Designing a minibinder against an HSF-type DNA-binding domain

Our target was a tetrapod protein containing an HSF-type DNA-binding domain, the fold that heat shock factors use to recognize DNA.

The target sequence: MEGASTVVSGFLAKLWALVDDSSTDDVIGWSRNGQSFSILDEQKFAKELLPKYFKHNNLSSFVRQLNMYGFHKVVAVDSGVAAPEKTMTIEFQHSFFKQGEPNLLENIKRKVQSPCFHGHILW

The starting binder, 64 residues in three helices: SEDEQYEEYMKLFSMLDFAMKNVDRMSREEARSFAREFLRRVRRLRVYDPEVESVLRRLRRKLQ

Co-folded model of the target and the binder:
């Protein structure tokens, strides 16, 4: 993953590994036949897994990173929910983030804002 | 490095969380200082985030 080549973001590589880890499926795992992933227990995820993989415990910051890479929050629909119904489940999807397809991660690009967009906000 | 850039995003997001909770209660002087640093980081990192835009609008209104 080091060097001058086109490489997968460390965030994405860690995220994929975390989601694919079956030992954490009670907290975060694949859903919709591996087409998306879900966080099933937000508090446990933020307190136990975020520090281990991402060195912070702030769920909002994690979600903002997902948004910056173009993940979309999936509206709560009846498919892909394997755990008992709880309002704490949140689900994210990206066309290139799929179970069994780590090679697609290189296609995930970070969104950026044009510097001109913020230039008119002067104080 | 990627780790350094990641840490800079986390710092910006921490500032964003703070602003979301506190901007209405900032004094004008506090808001001006915060806005200067916040906008500098947003521009440097080229952040794309709707909450950043909302906070920037709230700061602008407070400072006008």
């Amino acid at each position: 993953m080091e060097g001058a080549s086109t490489v997968v973001s460390g965030f994405l590589a860690k995220l994929w590994a975390l989601v694919d880890d079956s030992s954490t499926d009670d907290v975060i795992g694949w859903s919709r036949n591996g087409q998306s992933f879900s966080i099933l227990d937000e508090q446990k995820f933020a307190k136990e897994l975020l520090p281990k993989y991402f060195k912070h415990n702030n769920l909002s910051s994690f979600v903002r990173q997902l948004n910056m890479y173009g993940f979309h929050k999936v509206v709560a629909v009846d498919s892909g929910v394997a755990a008992p119904e709880k309002t704490m489940t949140i689900e994210f999807q990206h066309s290139f983030f799929k179970q069994g397809e780590p090679n697609l991660l290189e296609n995930i690009k970070r969104k950026v804002q044009s510097p001109c967009f913020h230039g008119h906000i002067l104080w | 490095s990627e780790d350094e850039q990641y840490e800079e995003y986390m710092k910006l997001f921490s500032m964003l969380d703070f602003a979301m909770k506190n901007v209405d209660r900032m004094s004008r002087e506090e808001a001006r200082s915060f806005a200067r640093e916040f906008l500098r980081r947003v521009r440097r990192l080229r952040v794309y985030d709707p909450e950043v835009e909302s906070v920037l609008r709230r700061l602008r209104r407070k400072l006008q």

The site included a helical face carrying target S61, R64, Q65 and M68, with loop residues S9 and R110 nearby. Binder helix 1 lay across that face, while helices 2 and 3 met the target's tail, which ends at W123.

None of these binders was made or tested, so every structure and outcome is a prediction. Each design was built from, and compared with, the best so far, which I'll call the incumbent. Changes were always in the binder.

1. Consider F13Y, in helix 1, where phenylalanine sat among target S61, R64, Q65 and M68. Predicted affinity fell sharply, and no reliable pose emerged. The added hydroxyl may have lacked room or a polar partner.

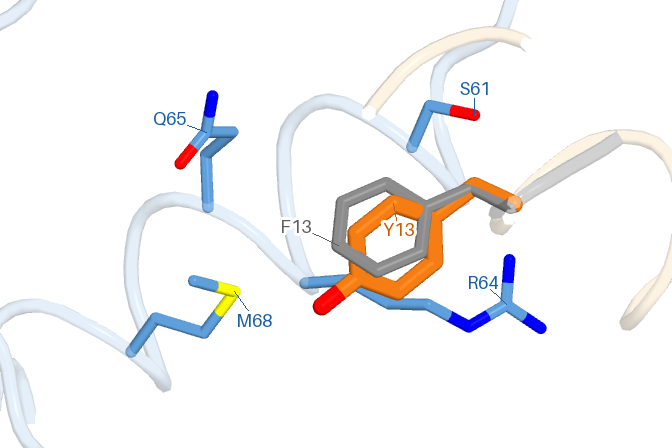
F13Y laid onto the earlier pose, with the old side chain gray, the new one orange, and target S61, R64, Q65 and M68 blue. Here and below, any dashes link polar atoms that lie close in one sampled model; the discussion ignores those that don't recur across predictions.

2. E2H replaced a helix 1 glutamate that hydrogen-bonded to target S9 and the backbone of G10. This was predicted to be a poorer binder. Its placement was uncertain, but histidine perhaps could not reproduce the carboxylate's bonds.

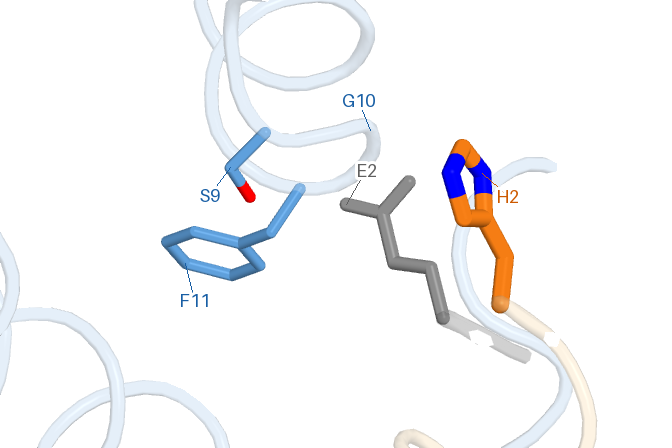
E2H laid onto the earlier pose, beside target S9, G10 and F11.

3. E53I changed a helix 3 glutamate that rested on target F117 and hydrogen-bonded to H118. Computed binding stayed about the same, and the incumbent remained. Isoleucine found no lasting partner, suggesting that those contacts were dispensable.

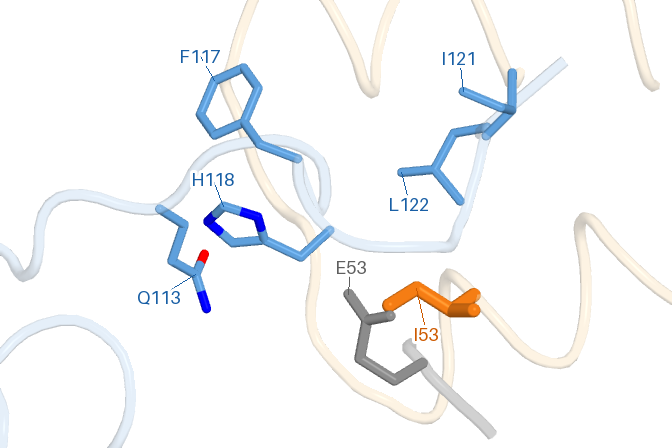
E53I with target F117, H118 and I121.

4. Now take R43N, in helix 2, where arginine hydrogen-bonded to the backbone of target H118. Expected affinity was lowered, and the pose became uncertain. Asparagine's poor fit to helices may have contributed.

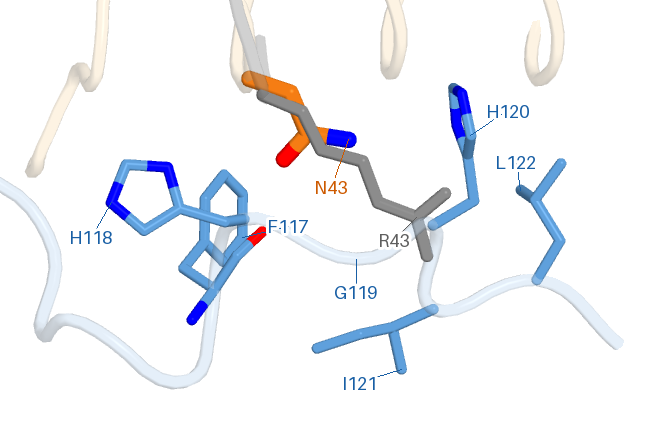
R43N with target H118, G119 and I121.

5. L45Y altered a helix 2 leucine that only grazed target R110. The prediction was a much poorer binder, with no dependable pose. So faint a contact does not explain the loss.

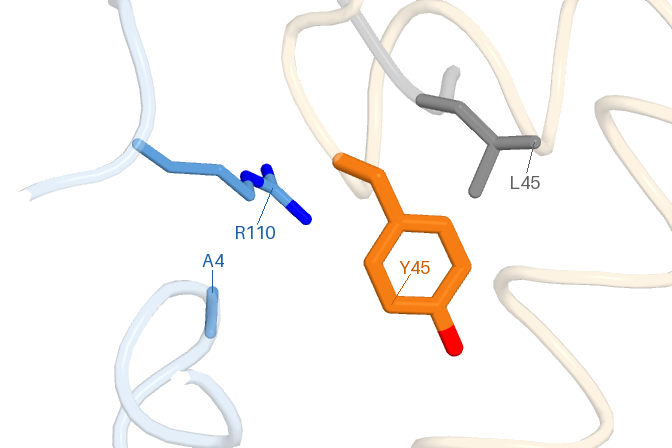
L45Y with target A4 and R110.

6. R43I returned to the arginine bonded to the backbone of target H118. Modelled binding was essentially unchanged, and the change was not kept. Isoleucine merely brushed target G119, so the hydrogen bond appeared unnecessary, and the earlier loss probably reflected asparagine itself.

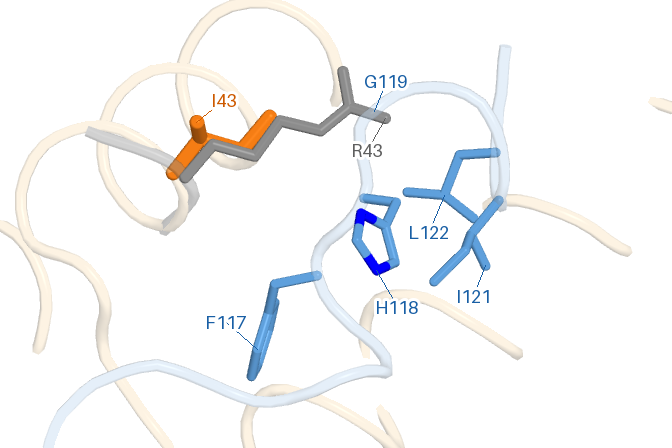
R43I with target H118, G119 and I121.

7. Consider Q5E, at a helix 1 glutamine just within reach of target R110. Predicted affinity was neither raised nor lowered, so the incumbent stayed. Glutamate formed a salt bridge with R110, whose benefit was perhaps offset by the cost of shedding water.

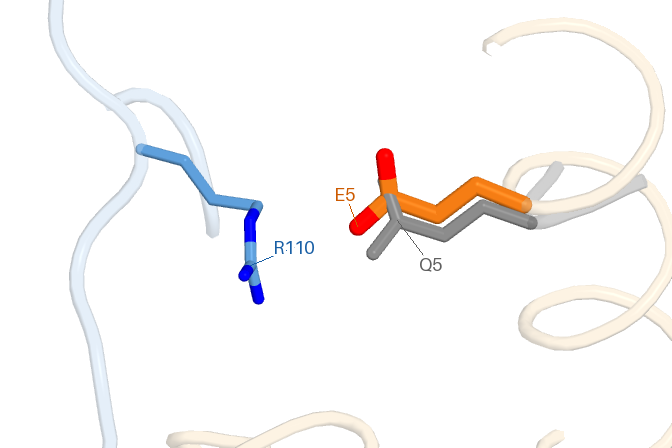
Q5E with target R110.

8. E51D shortened a helix 3 acid that formed a salt bridge with target R64. This was predicted to be a far better binder, and it became the incumbent. Aspartate kept the bridge, and binder D49 now lay against R64 too, while Y6 and M10 gave up some packing. The shorter side chain may have held the arginine more snugly, with less flexibility to lose.

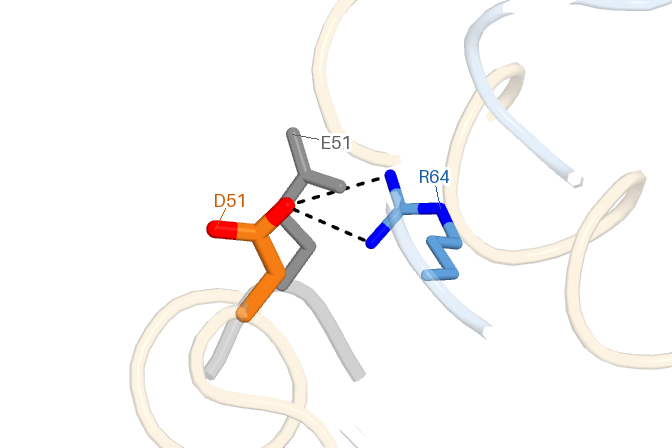
E51D with target R64.

9. L16F enlarged a helix 1 leucine lying against target R64. Computed binding deteriorated greatly, leaving no convincing pose. The rigid ring may have crowded the arginine.

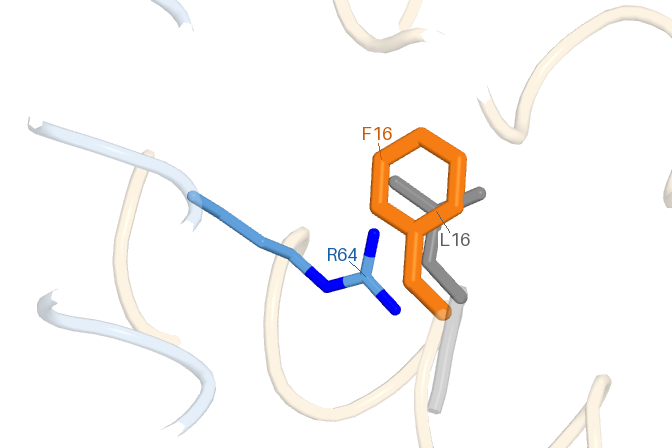
L16F with target R64.

10. Take D17A, in helix 1, where aspartate hydrogen-bonded to target S60 and paired with the charge of R64. Expected affinity dropped steeply, and the binder could not be placed reliably. Alanine can make neither polar interaction, which probably accounted for the loss.

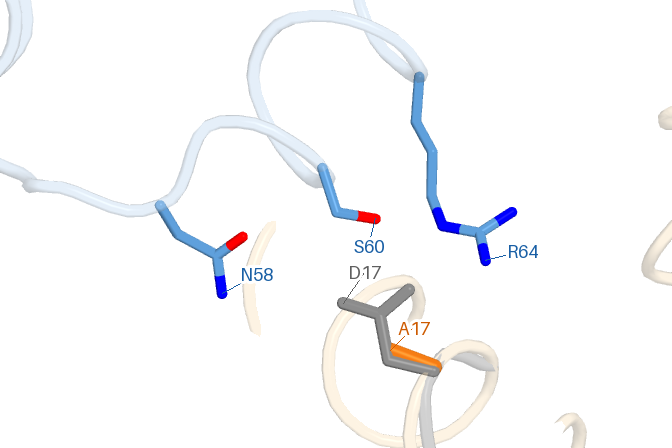
D17A laid onto the earlier pose, beside target N58, S60 and R64.

11. L16E put an acid in place of the leucine against target R64. This was modelled as a far poorer binder, with an uncertain pose. Taken with L16F, it suggested that the arginine's hydrocarbon stem needed a nonpolar neighbour of leucine's shape.

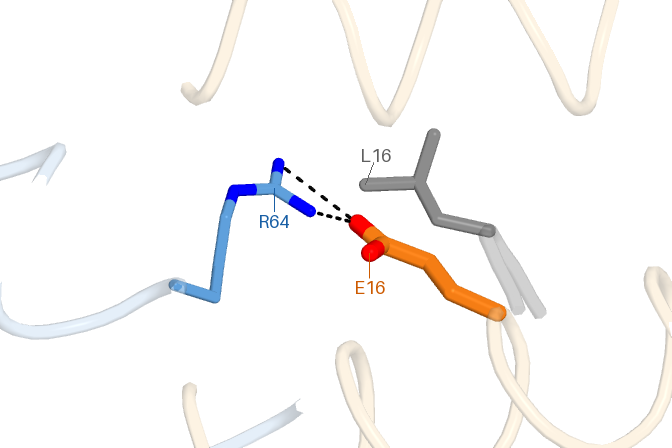
L16E with target R64.

12. Y6D, L39V and D49E came together. Binder Y6 hydrogen-bonded to the backbone of target F54, L39 in helix 2 had no stable partner, and loop residue D49 lay against target R64 in a salt bridge. Predicted binding deteriorated. In a shifted pose, D6 bonded to target Y69 and R110, V39 met W123, and E49 kept the bridge. Binder F13 lost its packing against target M68, a possible cost, though no single change could be blamed.

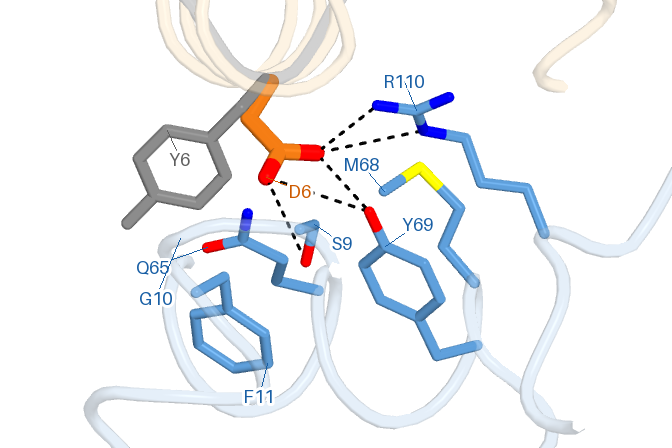
Y6D with target Y69 and R110, the old binder laid onto the new pose.

13. Consider Q5L, S14L and A35V together. Binder Q5 grazed target R110, while S14 in helix 1 and A35 in helix 2 had no lasting contacts. Predicted affinity was raised, and all three were carried forward. L5 now rested on target R110, L14 on N58 and V35 on W123. The pose shifted, bringing binder E2 to target Y69 and R110, while losses included binder D17's salt bridge to R64. Added nonpolar packing plausibly outweighed the losses, but the credit belonged to the set.

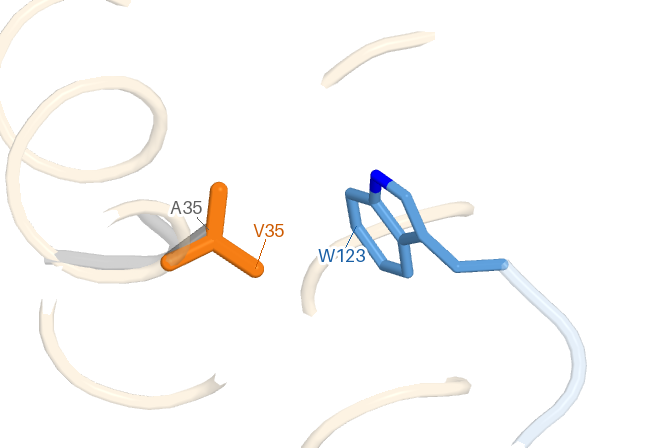
A35V with target W123, the old binder laid onto the new pose.

14. Next came Y6D, L14S and L39I. Binder Y6 now touched target F11 and Q65, L14 touched N58, and L39 touched W123. The combination was expected to bind far more poorly. D6 made hydrogen bonds to target S9, Q65 and Y69 and a salt bridge to R110, S14 skimmed S61, and I39 stayed on W123. The new polar bonds apparently could not replace the lost packing, although the changes were not tried separately.

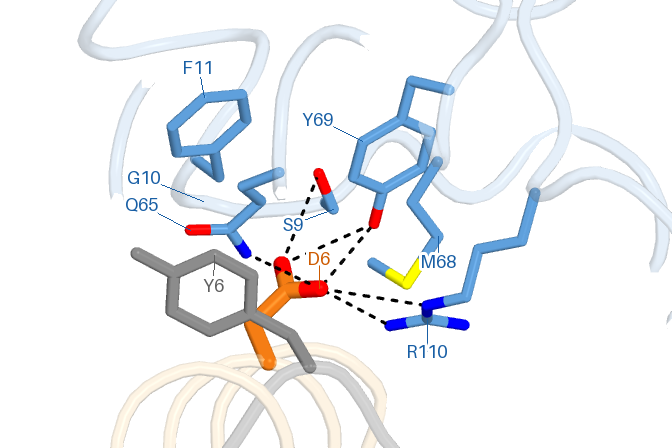
Y6D with target S9, F11, Q65, Y69 and R110.

15. F13V removed the ring nestled among target S61, R64, Q65 and M68. Modelled binding deteriorated severely. Valine reached all but Q65, and binder E2 lost its hold on target Y69 and R110. With tyrosine also disfavored, this spot seemed to need phenylalanine's particular size and character.

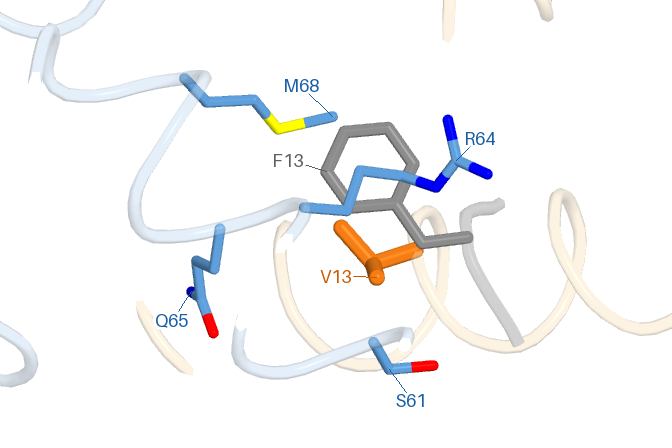
F13V with target S61, R64, Q65 and M68.

16. Take V35F, at the helix 2 valine against target W123. Computed affinity was lowered. Phenylalanine made no persistent contact, and binder L39, L59 and R60 lost W123 as well. The ring probably took up space that the tryptophan needed.

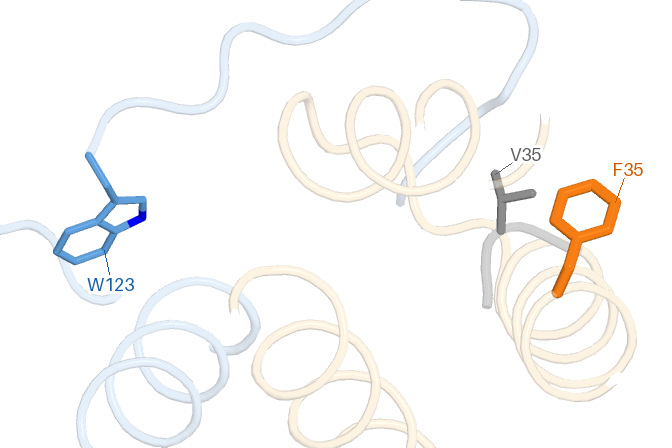
V35F with target W123.

17. V47F enlarged a loop valine that had no regular contact with the target. This was predicted to be a better binder, and it became the incumbent. The ring reached target M68, probably extending the nonpolar cover that binder Y9 and F13 gave that methionine.

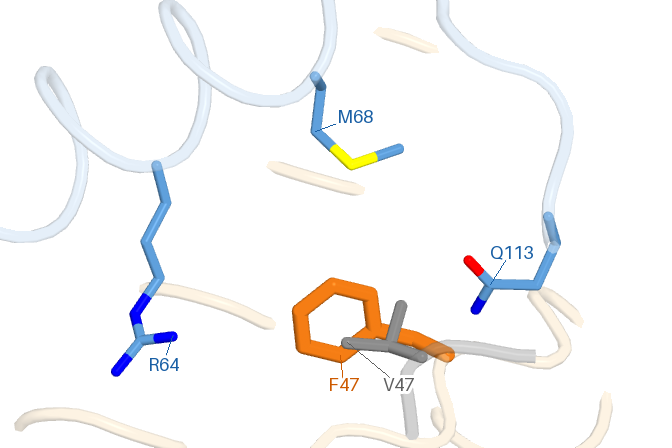
V47F with target R64, M68 and Q113.

18. D3T replaced a helix 1 aspartate hydrogen-bonded to the backbone of target G10. Expected binding deteriorated sharply. Threonine held no steady contact, suggesting that the carboxylate had anchored this end of the helix.

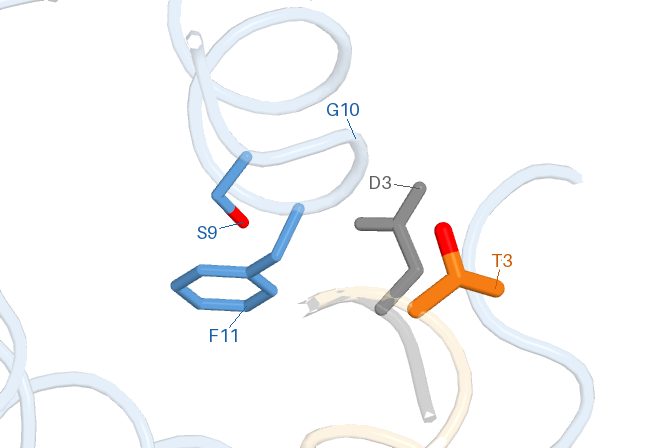
D3T with target S9, G10 and F11.

19. Consider Y9R, in helix 1, where tyrosine lay against target M68 and R110. Predicted affinity was greatly lowered, and no trustworthy pose emerged. Arginine likely sacrificed the ring's packing while bringing a repelling charge near R110.

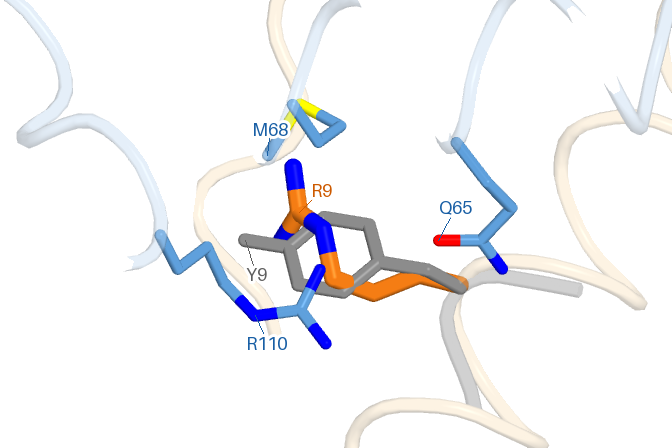
Y9R laid onto the earlier pose, beside target Q65, M68 and R110.

The best design overall was design 17, carrying Q5L, S14L, A35V, V47F and E51D. It was predicted to bind far better than the start, with a confidently modelled interface.

Its sequence: SEDELYEEYMKLFLMLDFAMKNVDRMSREEARSFVREFLRRVRRLRFYDPDVESVLRRLRRKLQ

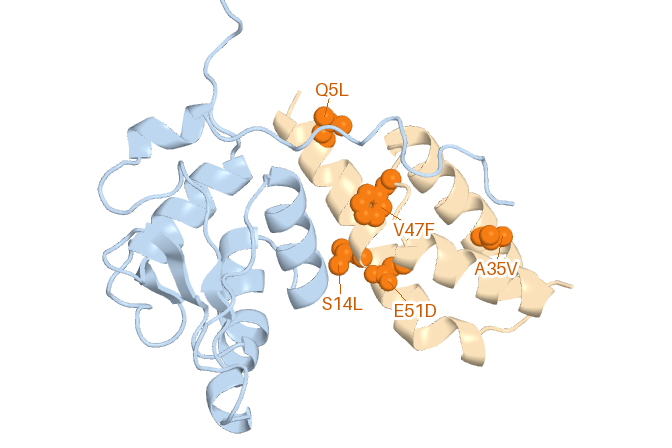
The final complex, with the target pale blue, the binder pale orange, and side chains that differ from the start as orange spheres.

So what did this target want? Along binder helix 1, the predictions favored phenylalanine at 13 against the helical face, tyrosine at 9 against target M68 and R110, and leucine at 16 against R64. They also favored acids at binder positions 2, 3 and 17 as polar anchors. Target R64 was best served by a short acid at binder 51, accompanied by D49, and target M68 by an additional ring at binder 47.

The favored design also cradled target W123 among binder V35, L39, L56, L59, R60 and L63. Valine at 35 and the leucines at 5 and 14 were supported only as a group, and binder Y6 was replaced only in combinations, both disfavored.

The predictions argued against resizing binder F13, putting rings at 16, 35 or 45, placing asparagine at 43, removing the anchoring acids, or trading close packing for charge at 9 or 16. Even beside the target's arginines, an extra acid brought no predicted gain in the designs tried.